A minibinder against pyridoxamine 5'-phosphate oxidase

A leucine on a surface helix marks this site on pyridoxamine 5'-phosphate oxidase from Microbacteriaceae, with an isoleucine beside it and more hydrophobic side chains on nearby strands. The structures described here were predicted, and every effect rests on a computed assessment of the interface, not on a measurement.

Target sequence: MRHPHQPQRNRREDHRAPRFDGRREQLSASTEDIEEWSPQGPVTELSAEHCWKLLNTTTLGRLGVSIDNQPEIFPVNYTADGASIIFRTAHGTKLRDLLINNTVVLEVDAQIENGAWSVTVKGAAAIIGPDAPPGSDADEFLPRWIPTEEFVYVRITPTEIRGRKFEHELRLIIHPA

Starting binder: MSREEAEREFERMLEELRRAAARLEAAGGKDEDDEDDVMSTAVRVFAHLTENGMEELEFQNRTRAVFRRVFRGQ

In the starting model, the binder's second helix placed Met39 against that leucine, target Leu99, and against Leu95 and Arg96. Further along, Val43 met target Val152, Phe46 spanned target Leu99 and Ile127, and Thr50 hydrogen-bonded to the Ile127 backbone. From the binder's third helix, Arg64, Phe67, Arg68 and Phe71 together covered target Arg96, Leu99 and Ile100.

The first round made F46K, replacing the ring that lay against target Leu99 and Ile127. The result was a predicted loss, and the starting sequence remained the working design. The variant could not be placed reliably, probably because a charged amine is a poor partner for two hydrophobic side chains.

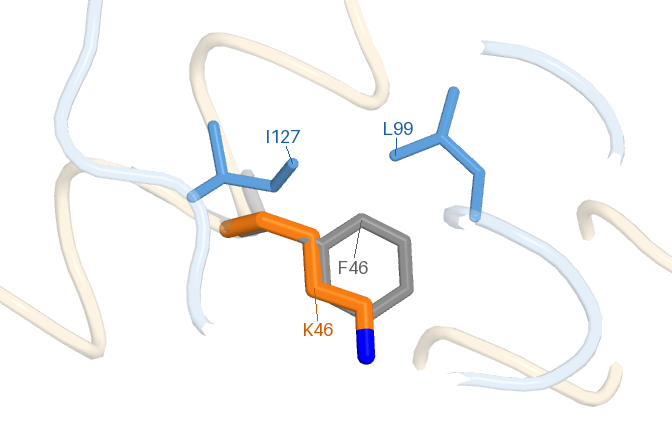
F46K beside target Leu99 and Ile127, with the old side chain in gray, the new one in orange and target residues in blue. Dashes in these pictures mark polar contacts in a single prediction; the text follows the consensus of the predictions, so the two can differ.

M39R changed the methionine that rested on target Leu95, Arg96 and Leu99. The calculation strongly disfavored it, and no dependable binding arrangement emerged. Arginine would bring positive charge next to both the leucines and the target's own arginine, a likely mismatch.

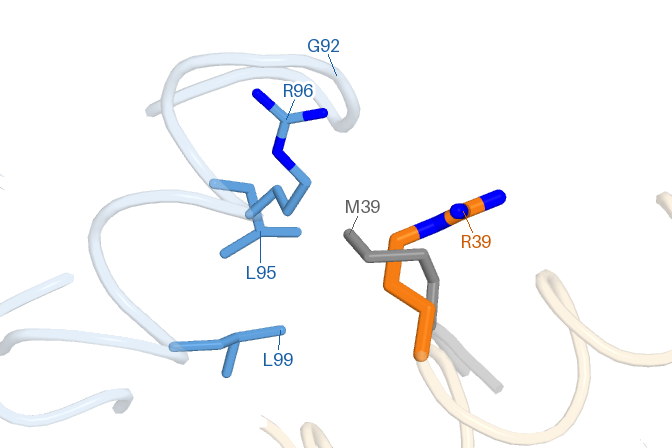
M39R with target Gly92, Leu95, Arg96 and Leu99.

M39W put tryptophan in place of the same methionine. This variant was predicted to bind far more weakly, and its position on the target was uncertain. Taken with the arginine result, this suggests that the spot suits a slim, flexible, uncharged side chain, and that hydrophobicity alone is not enough.

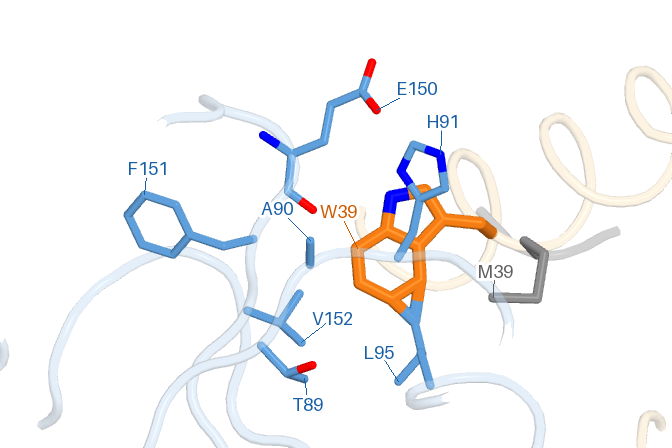
M39W with target residues including His91, Leu95 and Val152.

On the third helix, F67L replaced a ring that touched target Arg96, Leu99 and Ile100. It brought a predicted gain and entered the working design. Leu67 kept Leu99 and Ile100 but gave up Arg96, while binder Arg64 traded its hydrogen bond to the Leu99 backbone for one to target Asn102. The smaller side chain may have let the helix settle more comfortably.

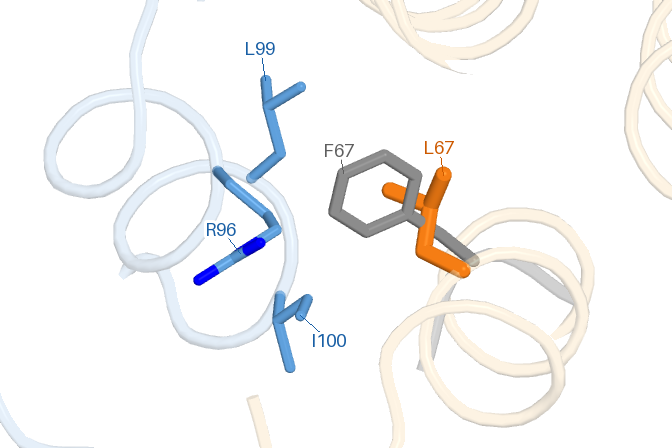
F67L with target Arg96, Leu99 and Ile100.

F46M returned to the phenylalanine between target Leu99 and Ile127. Predicted binding was about the same, and Phe46 stayed. Methionine reached both partners, and binder Gln60 gained a hydrogen bond to target Asn102. This position seems to need nonpolar reach more than aromaticity.

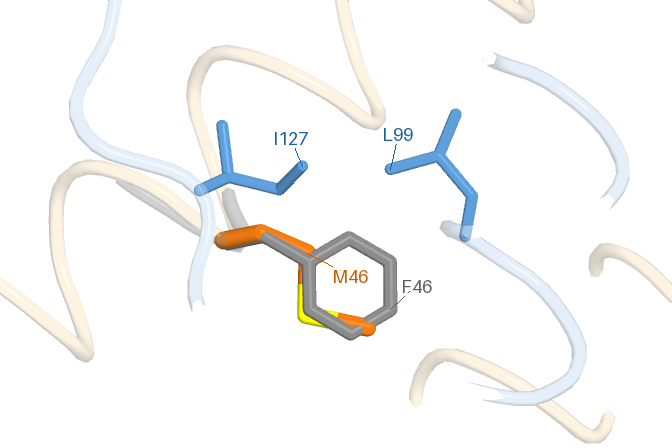
F46M with target Leu99 and Ile127.

A47W+R64I altered an alanine that only grazed target Ile127, Ile128 and Gly129, and an arginine that lay on target Ile100 and hydrogen-bonded to its backbone and to Asn102. A large predicted loss followed, with no trustworthy model of the complex. Crowding by tryptophan and the removal of hydrogen bonds are both plausible causes, and this round could not separate them.

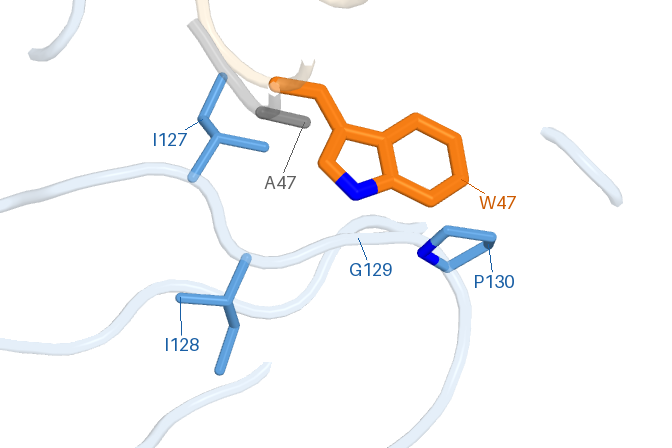
A47W with target Ile127, Ile128, Gly129 and Pro130.

E35M+L57P changed a residue in the second helix and one in the third, neither in regular contact with the target. The pair was favored by the calculation, and both edits were carried forward. The new residues made no consistent contact either. Elsewhere, binder Arg64 regained its bond to the target Leu99 backbone and binder Leu67 lost touch with target Ile100. These contacts do not explain the gain, and neither edit can be credited alone.

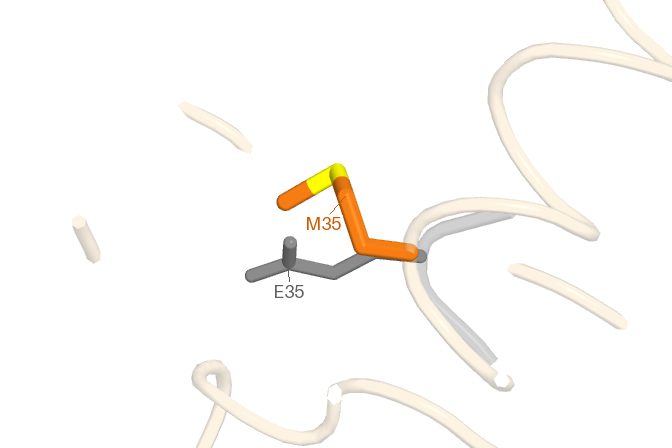
E35M, with no target residue near enough to be drawn.

R68L replaced an arginine that leaned on target Ile100 and hydrogen-bonded to its backbone. The prediction hardly moved, so the working design kept Arg68. Leucine preserved the nonpolar contact without the hydrogen bond, suggesting that the bond added little or that leucine's packing made up for it.

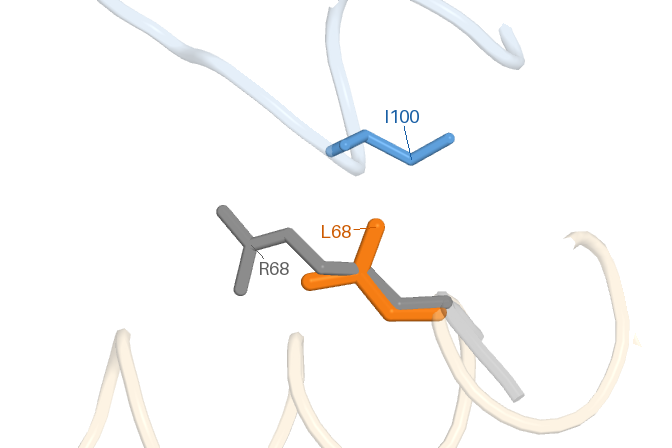
R68L with target Ile100.

A47I enlarged the alanine at the edge of the target's Ile127 to Gly129 strand. The variant was predicted to bind more weakly. Ile47 made contact with Ile127 and Gly129, but binder Val43 came away from target Val152 and binder Thr50 no longer packed against Ile127. The branched side chain probably propped the helix away from the surface.

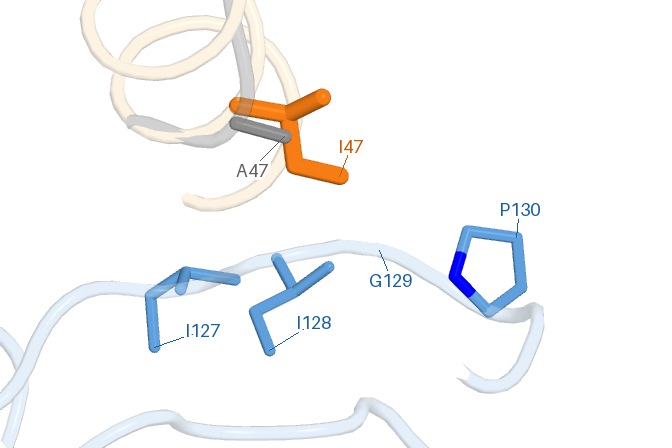
A47I with target Ile127, Ile128, Gly129 and Pro130.

R64Q exchanged the arginine that now bonded to the backbone of target Leu99 and Ile100 and lay against Ile100 and Asn102. The calculation showed no clear preference, and Arg64 was retained. Glutamine still touched Ile100 and hydrogen-bonded to its backbone, as well as to Asn102. A neutral hydrogen-bond donor apparently serves here about as well as a charged one.

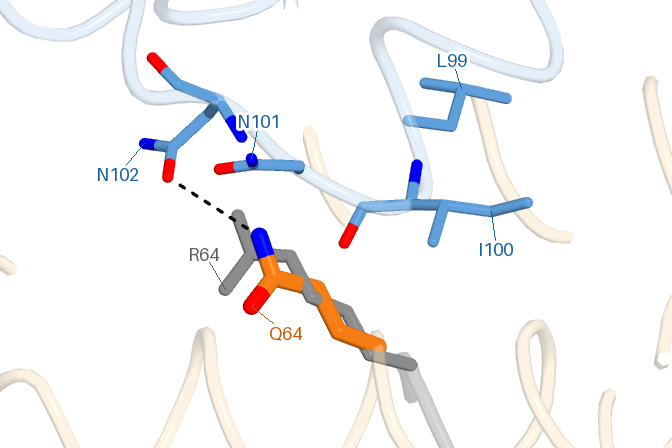
R64Q with target Leu99, Ile100, Asn101 and Asn102.

A47Q put a longer, polar side chain where alanine skimmed the target strand. It gave a predicted loss, although Gln47 added contact with target Ile128 and Gly129. Since both isoleucine and glutamine fared worse than alanine, size is a likelier cause than polarity.

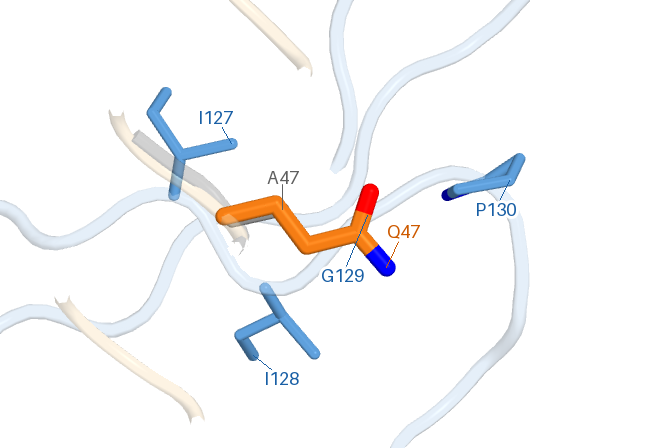
A47Q with target Ile127, Ile128, Gly129 and Pro130.

V43A+R64V shortened both the valine on target Val152 and the arginine bonded to the backbone of target Leu99 and Ile100. The combination was strongly disfavored, and the binder found no well-defined position. Alanine may have left a gap, and valine cannot make side-chain hydrogen bonds, but the share of each is unknown.

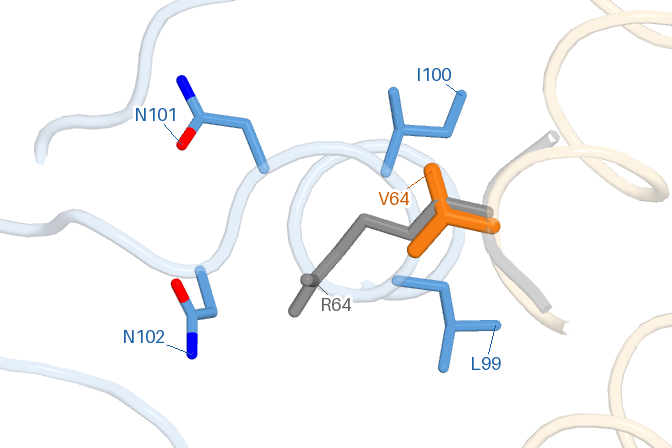
R64V with target Leu99, Ile100, Asn101 and Asn102.

F46V+A47L shrank the ring on target Leu99 and Ile127 and enlarged the neighboring alanine by the strand. Binding was predicted to be much weaker. Val46 kept both partners, Leu47 lay along target Ile127 to Gly129, and binder Val43 picked up Ile127. However, binder Thr50 lost its hydrogen bond and packing with Ile127, and binder Arg64 lost its bond to Leu99. Moving bulk from one position to the next may have shifted the helix.

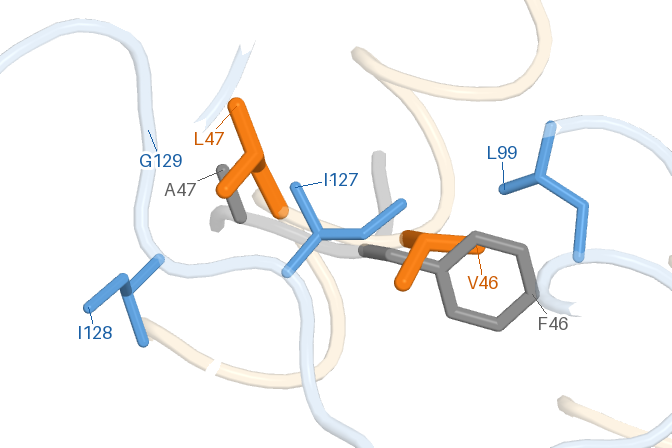
F46V+A47L with target Leu99, Ile127, Ile128 and Gly129.

F46Y+A47L paired the same alanine edit with a hydroxyl on the ring that spanned target Leu99 and Ile127. This too was a large predicted loss. Tyr46 held those contacts and bonded to the Leu99 backbone, and Leu47 met target Ile128 and Gly129. Binder Thr50 again lost its packing, and binder Arg64 its bond to Leu99. The shared A47L is the natural suspect, given the other results at that position, but it was never tried alone.

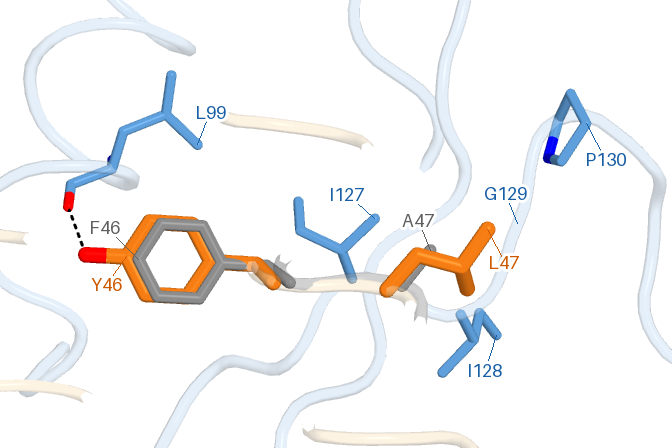
F46Y+A47L with target Leu99 and Ile127 through Pro130.

V43F+T50V replaced the valine touching target Val152 and the threonine hydrogen-bonded to the target Ile127 backbone. The calculation disfavored the pair by a wide margin and gave no reliable complex. Phenylalanine may be too large for its space, while valine copies threonine's shape without the hydroxyl. Either change could account for the loss.

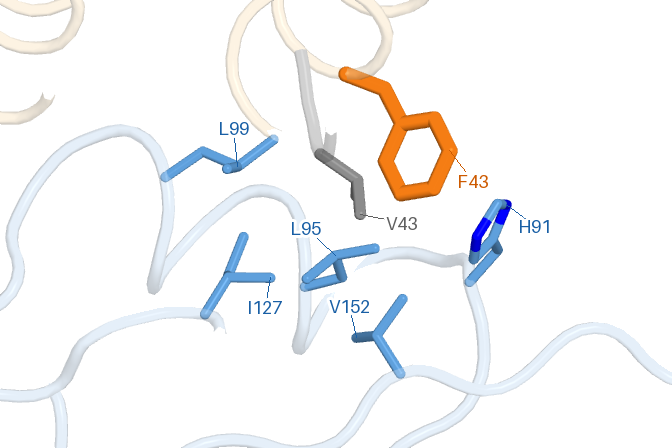
V43F with target His91, Leu95, Leu99, Ile127 and Val152.

R72L changed a third-helix arginine that had no lasting contact with the target. The variant was predicted to bind more tightly and became the working design. Leu72 settled against target Ile67 and Ile100, while target Asp68 formed a salt bridge with binder Arg68 and a hydrogen bond with binder Gln74. In exchange, Arg64 and Arg68 gave up their bonds to the target backbone at Leu99 and Ile100, respectively. The leucine probably extended the hydrophobic interface and drew the binder's C-terminal end toward the Asp68 loop.

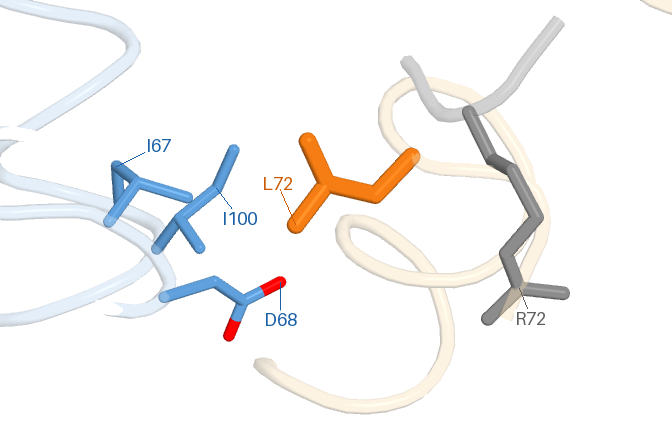
R72L with target Ile67, Asp68 and Ile100.

The best design overall carried E35M+L57P+F67L+R72L. It showed a large predicted gain over the start, and its interface was modelled with confidence.

Final binder: MSREEAEREFERMLEELRRAAARLEAAGGKDEDDMDDVMSTAVRVFAHLTENGMEEPEFQNRTRAVLRRVFLGQ

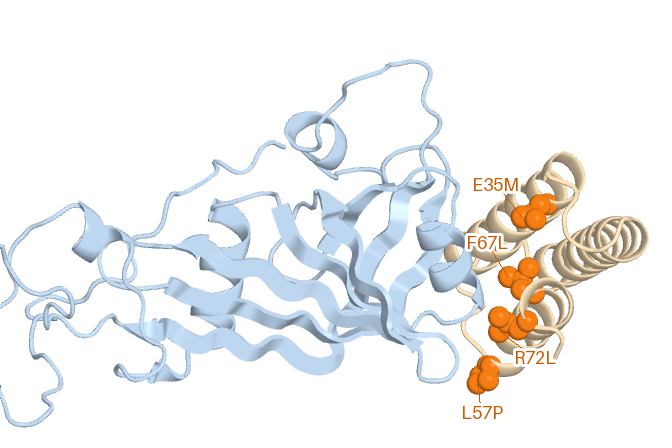
The final complex, with the target in pale blue, the binder in pale orange and side chains that differ from the start as orange spheres.

The predictions favor a binder that covers target Leu99, Ile100 and Ile127 with nonpolar side chains of closely matched size. On the binder's second helix, that means methionine at 39, phenylalanine or methionine at 46, and a small alanine at 47. Val43 against target Val152 and Thr50 bonded to the target Ile127 backbone are worth keeping, although they were changed only in paired edits. On the third helix, the predictions favor leucines at 67 and 72 alongside Phe71, which was never varied, and a hydrogen-bond donor such as arginine or glutamine at 64. Binder position 68 accepted leucine, but that was before its arginine paired with target Asp68. Met35 and Pro57 were favored together, for no evident reason at the interface.

The changes to avoid are positive charge at binder positions 39 and 46, tryptophan at 39, and added bulk at 47, where extra contact with the target repeatedly came with weaker predicted binding. Branched nonpolar residues at 64 also call for caution, since both pairs that included one gave large predicted losses.